Engineer: The target is a bacterial polymerase beta nucleotidyltransferase domain-containing protein.

Target sequence: MPPGIKERLHLLTPLFEEGVLLVYLFGSLLKSEISRDVDLAVLPAKEDLGSLREKVYEALDTLRIDLVNLKTASPLLRFEVIKTGVLIYKKDEGIENDFELNTIKEYRDTIHLRKMQAKMLEERINRWS

Starting minibinder: MREELRAVAERYRPLLREELGSDALVDELIELLLEAAESGTRAAEHRLYKRMAAVAPDTDVAARVLGIIEHIEASGPYRRMRRAAQ

Co-folded model of the target and the binder:
């Protein structure tokens, strides 16, 4: 991980004021100083991140930045981000509340599907054994 | 209504305690659940689910606790309190 990157994350705020709703810092950077990459999860106002990735690389002077688009992320990844991550930017509190509540409810819904799929797999395995 | 819902939630305390390792955490989640039912607001619901996500040690525990919360939310007392809050 580039030296001083945590202290320089505030430099990103002007980049987020246009077209970004939420940004989380997540992943191994929160847990260890020995992580090689900075993990940022971004909820864009539009469908993709546009030129944000390139602007972040320039502002932080590193390519060791991993940006995840929360609109296209899986329900499990979105849940992991809100559970383990730190919100470093929000456009407003209502967006934060709605996104996080919807993410958790969607994750809950996938639990039911995963339990059903595991049961069906178990039944197939038992048939072959 | 509040005490009726608390009684429903307390039936699940042994399961919640097993997953979370702390009666204090279970107390906190039950209180947040009561608040969500009483207010009927998405903000109160967000506080409950966000806190649960934060205190669960991993996603497997989170999934099981969410299942328990869902059973409580399906209860008669919970549904009645939500309707009264509308």
């Amino acid at each position: 991980m580039p030296p001083g990157i945590k202290e320089r994350l505030h430099l990103l705020t002007p980049l987020f004021e246009e077209g970004v709703l939420l940004v989380y810092l997540f992943g191994s950077l929160l847990k260890s100083e020995i992580s090689r990459d900075v993990d940022l999860a971004v909820l864009p106002a539009k469908e993709d991140l546009g030129s944000l990735r390139e602007k972040v690389y320039e502002a932080l002077d590193t390519l060791r930045i991993d940006l995840v688009n929360l609109k296209t992320a899986s329900p499990l990844l979105r849940f992991e981000v809100i559970k383990t991550g730190v919100l470093i930017y929000k456009k407003d509190e209502g967006i934060e509340n709605d996104f996080e509540l919807n993410t958790i409810k969607e994750y809950r819904d996938t639990i039911h599907l995963r339990k059903m799929q595991a049961k069906m797999l178990e039944e197939r395995i038992n048939r072959w054994s | 209504m509040r005490e009726e819902l608390r009684a429903v939630a307390e039936r699940y305390r042994p399961l919640l305690r097993e997953e979370l390792g702390s009666d204090a955490l279970v107390d906190e989640l039950i209180e947040l659940l009561l608040e969500a039912a009483e207010s009927g607001t998405r903000a109160a619901e967000h506080r409950l689910y966000k806190r649960m996500a934060a205190v669960a040690p991993d996603t497997d525990v989170a999934a099981r606790v969410l299942g328990i919360i869902e059973h409580i939310e399906a209860s008669g007392p919970y549904r009645r309190m939500r309707r009264a809050a509308q």

Analyst: All structures and outcomes here are computed predictions, not measurements.

Engineer: The first candidate changes the binder's helix 3 with E45Q and A53G. How does it fare?

Analyst: It ranks far lower than the starting design, which remains the incumbent. Binder E45 lies against target L101 and forms a salt bridge with K105, while A53 nestles against F79 and K83. The candidate has no reliable predicted placement. Glutamine removes a charge and glycine removes a methyl group and favors helices less, so either could be responsible.

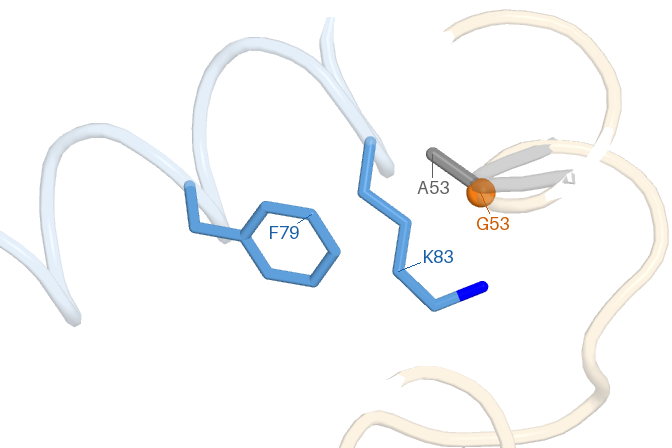
A53G laid onto the earlier design's pose near target F79 and K83, with the old side chain gray, the new one orange and target residues blue. Each close-up shows one of several predicted models, with close polar atoms joined by dashes; only those that persist from model to model count as bonds in the text.

Engineer: What about Y49L in helix 3, with P57V in the following loop?

Analyst: Predicted affinity is lower. Binder Y49 covers target L101 and I104 and hydrogen-bonds to R108; leucine keeps only the I104 contact. Position 57 just grazes K83 either way. Losing tyrosine's reach and hydroxyl is the likelier cause, though the mutations are not separated.

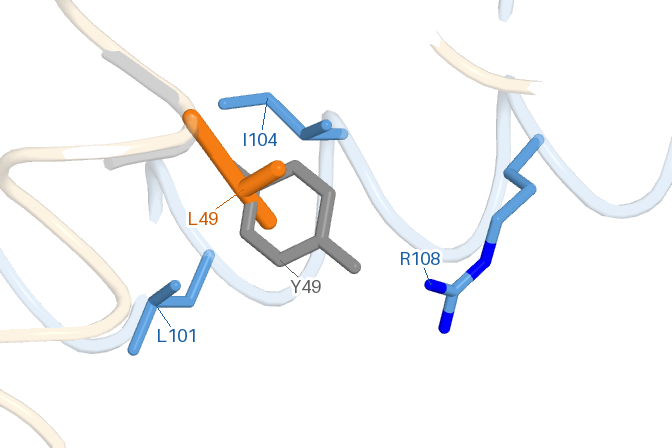
Y49L with target L101, I104 and R108.

Engineer: And T59E alone, in helix 4?

Analyst: That ranks far worse. Binder T59 rests on target F79 and makes a backbone hydrogen bond to Y107. With glutamate, the complex is no longer modelled with confidence. Its long, charged side chain may fit poorly beside these aromatic rings.

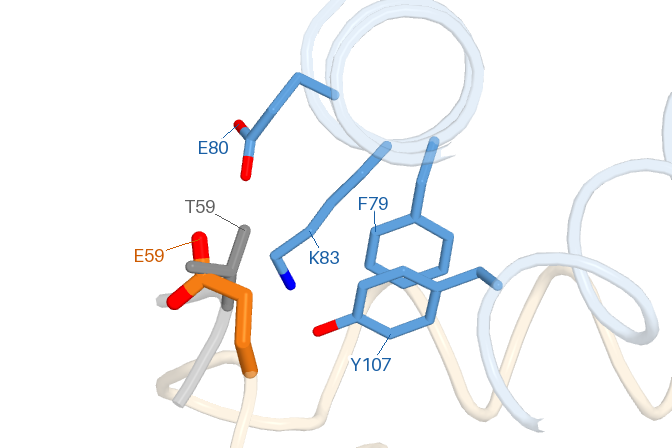
T59E with target F79, E80, K83 and Y107.

Engineer: How does K50Y in helix 3 do alongside A56V in the loop?

Analyst: The pair is predicted to weaken binding greatly. In the incumbent, K50 forms a salt bridge with target E100, and A56 has a backbone hydrogen bond to K83. Tyrosine cannot supply the positive charge, and branched valine might disturb the loop. With the candidate's position uncertain, both remain inferences.

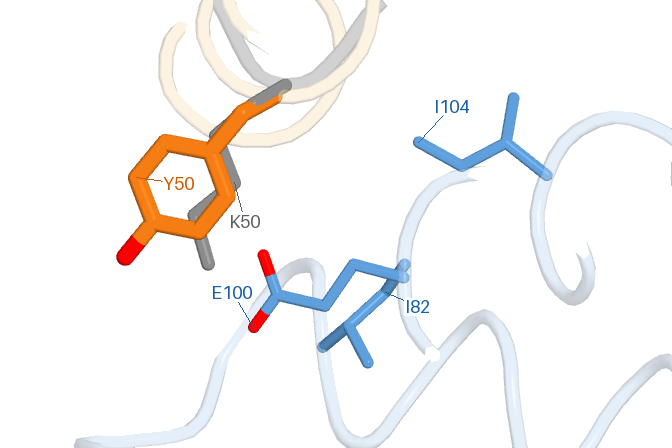
K50Y laid onto the earlier design's pose, with target I82, E100 and I104.

Engineer: Suppose helix 3 takes R42H and H46L.

Analyst: Predicted affinity is much lower. Binder R42 pairs with target D98, lies along L101 and hydrogen-bonds to N102, while H46 hydrogen-bonds to N97 and E100. No dependable binding arrangement emerges for the candidate. Histidine is shorter than arginine and mostly neutral, and leucine's side chain cannot hydrogen-bond, so both plausibly suit this polar patch poorly.

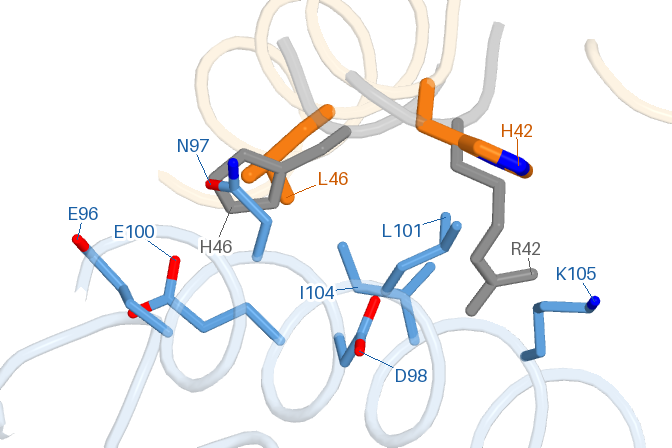
H46L and R42H amid target N97, D98, E100 and L101.

Engineer: What does A63V do in helix 4?

Analyst: It ranks far below the incumbent. Binder A63 sits against target I111, and with valine the prediction cannot place the binder reliably. Valine branches close to the backbone and is less comfortable in a helix, so crowding or helix strain could explain it.

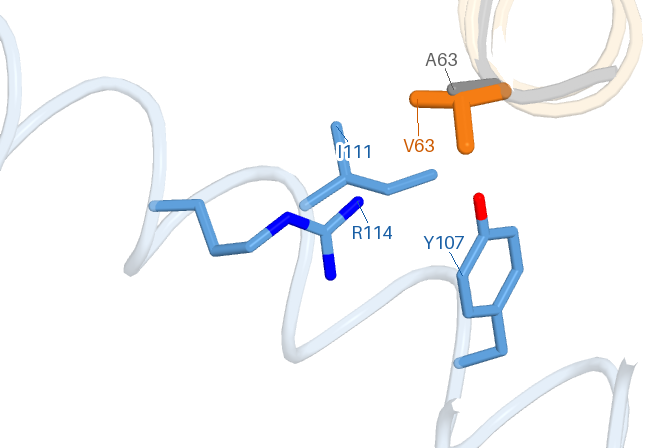
A63V laid onto the earlier design's pose, with target Y107, I111 and R114.

Engineer: Take R42I with P57S.

Analyst: This candidate ranks worse, and its docking is uncertain. Isoleucine is hydrophobic enough for target L101 but cannot reproduce arginine's bonds to D98 and N102. Binder P57 hardly meets the target, although serine could loosen the loop, so R42I cannot take the blame alone.

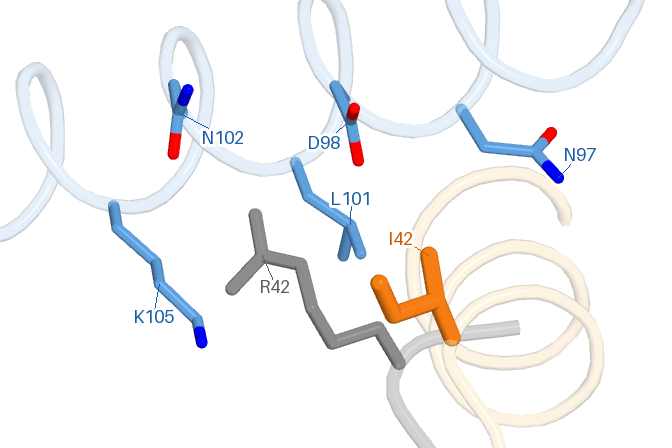
R42I with target D98, L101, N102 and K105.

Engineer: What if A63V comes with L66A, also in helix 4?

Analyst: Predicted affinity is far lower, again without a trustworthy model of the complex. Binder L66 fills a patch formed by target I104, Y107 and I111, which alanine would probably leave underfilled. But A63V is already very costly by itself, so this says little about L66A.

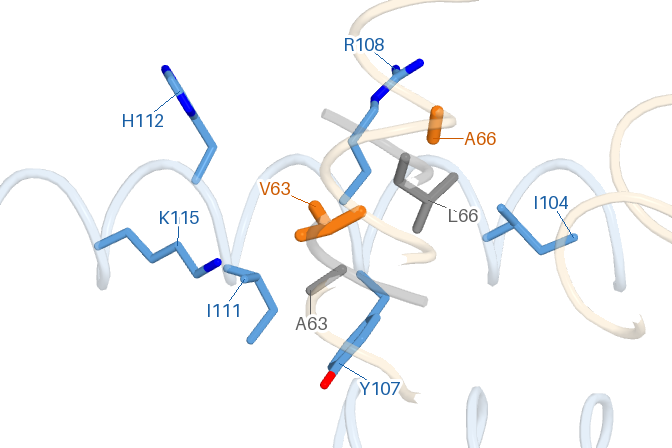
A63V and L66A with target I104, Y107, R108 and I111.

Engineer: And T59D with L66F?

Analyst: Together they are predicted to strengthen binding greatly, and this becomes the incumbent. Binder D59 gives up threonine's F79 contact, but leans on and hydrogen-bonds to target Y107 and forms a salt bridge with R114. F66 keeps leucine's partners and adds R108, plausibly through its broader ring.

Elsewhere, binder D60 gains a salt bridge to K115, E70 replaces E73 as the partner of R108, and A62 leaves F79. Neither mutation can be credited alone. Given T59E, negative charge at 59 seems insufficient by itself; aspartate's shorter reach or the accompanying phenylalanine may matter.

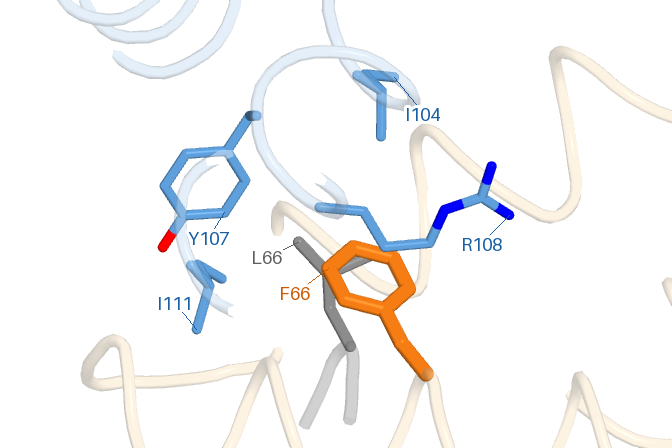
L66F with target I104, Y107, R108 and I111.

Engineer: On that incumbent, how do E45F and A53Y fare?

Analyst: They rank far lower, and the binder's placement becomes doubtful. Phenylalanine cannot keep the salt bridge from binder E45 to target K105. Tyrosine puts a large ring where A53 lies close against F79. Lost charge pairing, crowding or both may be at work.

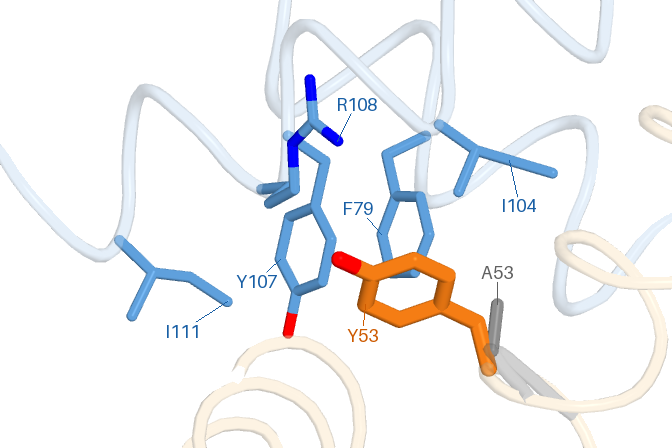
A53Y laid onto the earlier design's pose, with target F79, I104 and Y107.

Engineer: What about A62L in helix 4?

Analyst: Predicted affinity is higher, so A62L is carried forward. Alanine only brushes target Y107 and I111, whereas leucine settles against I111, probably filling spare hydrophobic space. Binder F66 loses its Y107 contact and R42 gains close contact with D98.

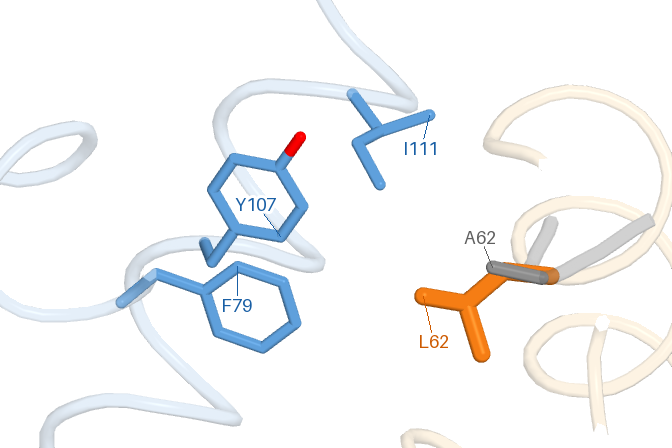
A62L with target F79, Y107 and I111.

Engineer: And A43G in helix 3?

Analyst: The ranking is essentially unchanged, and the incumbent stays. Both alanine and glycine merely skim target N97, so the methyl group seems to contribute little. Binder E70 is also no longer near the like-charged target D109, with no evident benefit.

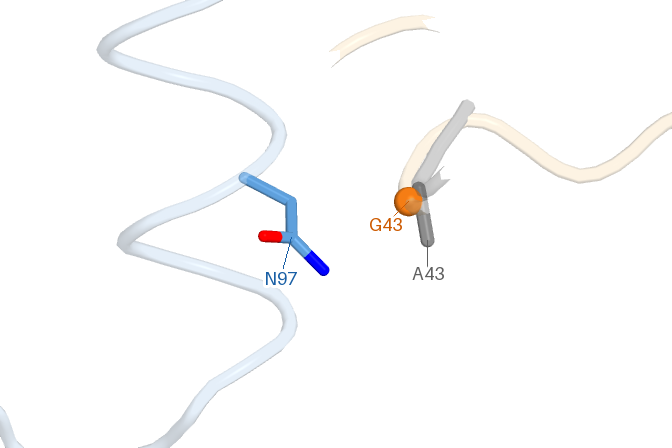
A43G beside target N97.

Engineer: How does A53H do by itself?

Analyst: It is predicted to weaken binding sharply. Histidine keeps alanine's contact with target F79 and adds K83, but binder D59 loses its packing against Y107 and I111, and R42 its packing against D98. The larger ring may shift the binder out of its fit. Alanine seems well sized here, since the candidates with glycine and tyrosine also rank far lower, albeit with other mutations present.

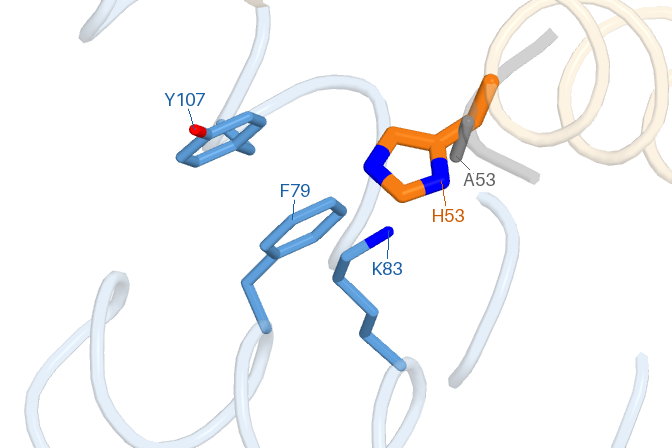
A53H with target F79, K83 and Y107.

Engineer: Consider H46N with Y49R.

Analyst: That ranks much worse. Binder N46 preserves the hydrogen bonds to target N97 and E100, though its packing moves from E100 to L101. R49 still touches L101 and I104 but loses tyrosine's K105 contact and R108 hydrogen bond. Binder R42 also lets go of L101 and N102, and E45 loses its salt bridge, while K50 gains packing against E100. A positive side chain near K105 and R108 may be unfavorable, but H46N could contribute too.

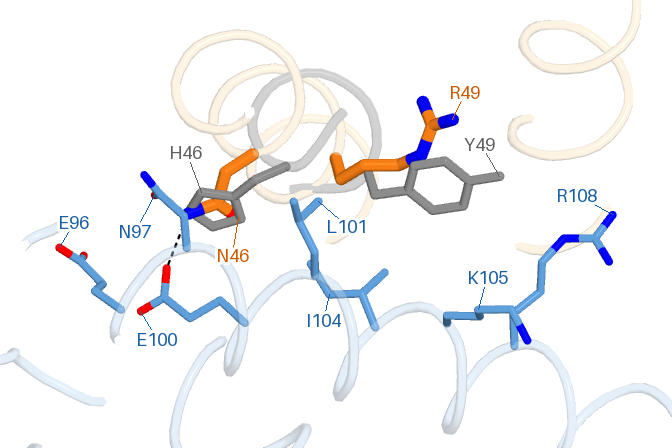
H46N and Y49R with target N97, E100, L101, I104, K105 and R108.

Engineer: What does A54L in helix 3 bring?

Analyst: It ranks higher and becomes the incumbent. Alanine has no consistent target contact, while leucine reaches K83, whose side chain offers a hydrocarbon stretch to lie against. Binder A53 and A56 regain backbone hydrogen bonds to K83, and K50 picks up I104, although R42 loses its packing against D98. Leucine may steady this end of the helix on the target.

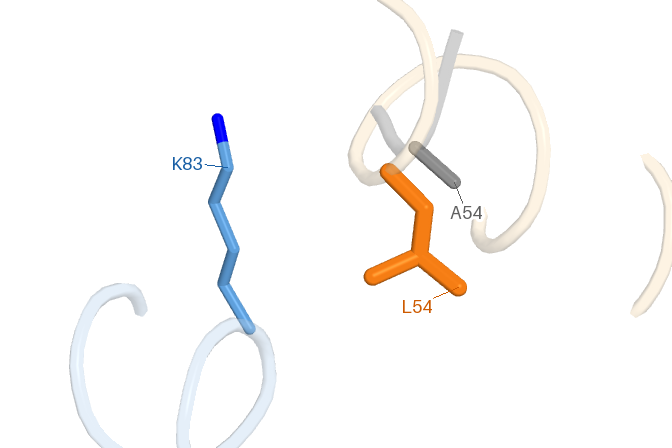
A54L beside target K83.

Engineer: And H46R with A56E?

Analyst: Predicted affinity is lower. Binder R46 keeps the hydrogen bond to target N97 and makes salt bridges with E96 and E100. However, E56 loses alanine's backbone hydrogen bond to K83, A53 loses its own, and L62 comes away from Y107 and I111. Those losses may outweigh the new charge pairs, though which mutation causes them is unresolved.

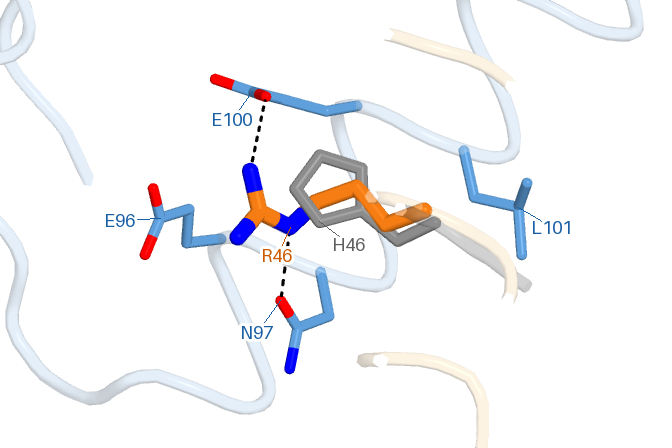
H46R with target E96, N97, E100 and L101.

Engineer: What happens with K50E?

Analyst: It ranks far lower. Binder K50 pairs with target E100 and rests against I104; the mutant has no convincing predicted placement. Glutamate would replace attraction to E100 with repulsion. Together with the K50Y candidate, this suggests that the positive charge matters.

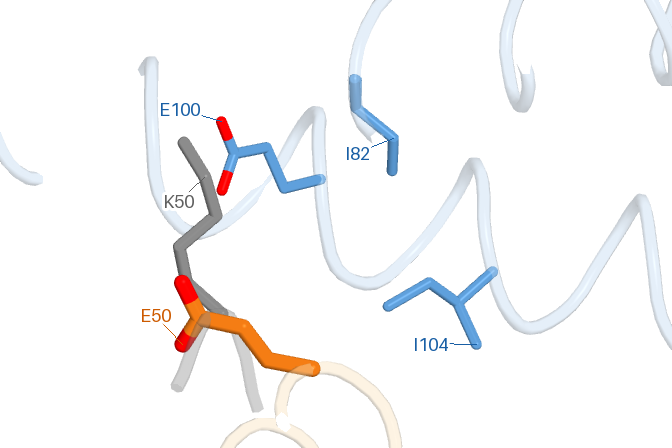
K50E with target I82, E100 and I104.

Engineer: Which design is best overall?

Analyst: The incumbent carrying A54L, T59D, A62L and L66F. It ranks far higher than the start, and its interface is predicted with confidence.

Its sequence is: MREELRAVAERYRPLLREELGSDALVDELIELLLEAAESGTRAAEHRLYKRMALVAPDDDVLARVFGIIEHIEASGPYRRMRRAAQ

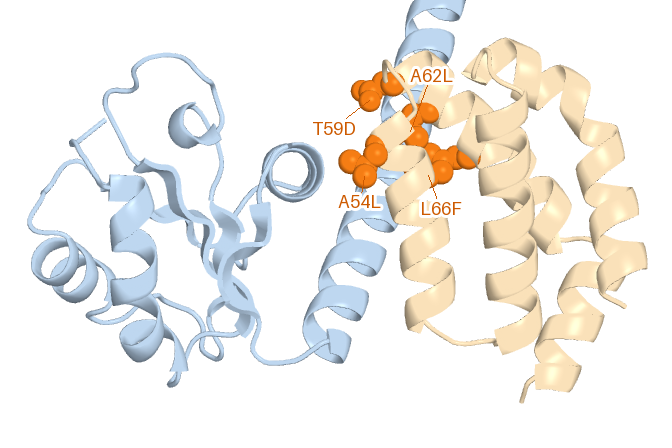
The whole final complex, with the target pale blue, the binder pale orange and side chains that differ from the start as orange spheres.

Engineer: What does this target want from a binder?

Analyst: The predictions favor two helices with a hydrophobic center and matched charges around it. In the center, binder Y49 covers target L101 and I104 while hydrogen-bonding to R108, F66 lies against I104 and R108, and L62 meets Y107 and I111. Leucine at 54 adds contact with K83, beside the backbone hydrogen bonds from A53 and A56.

Around that center, the favored design has positive binder residues R42 and K50 facing target D98 and E100, with H46 hydrogen-bonding to N97 and E100. Its negative residues E45, D59, D60 and E70 face target K105, R114, K115 and R108, respectively. The support for D59 and F66 applies to them as a pair.

Added bulk is favored where alanine falls short of the target, at 54 and 62, while positions 53 and 63, already in contact, appear best left as alanine. The clearest things to avoid are histidine at 53, valine at 63, glutamate at 50 and, at least in the starting design, glutamate at 59. Paired mutations also argue, less directly, against replacing R42, E45, H46, Y49 or A56.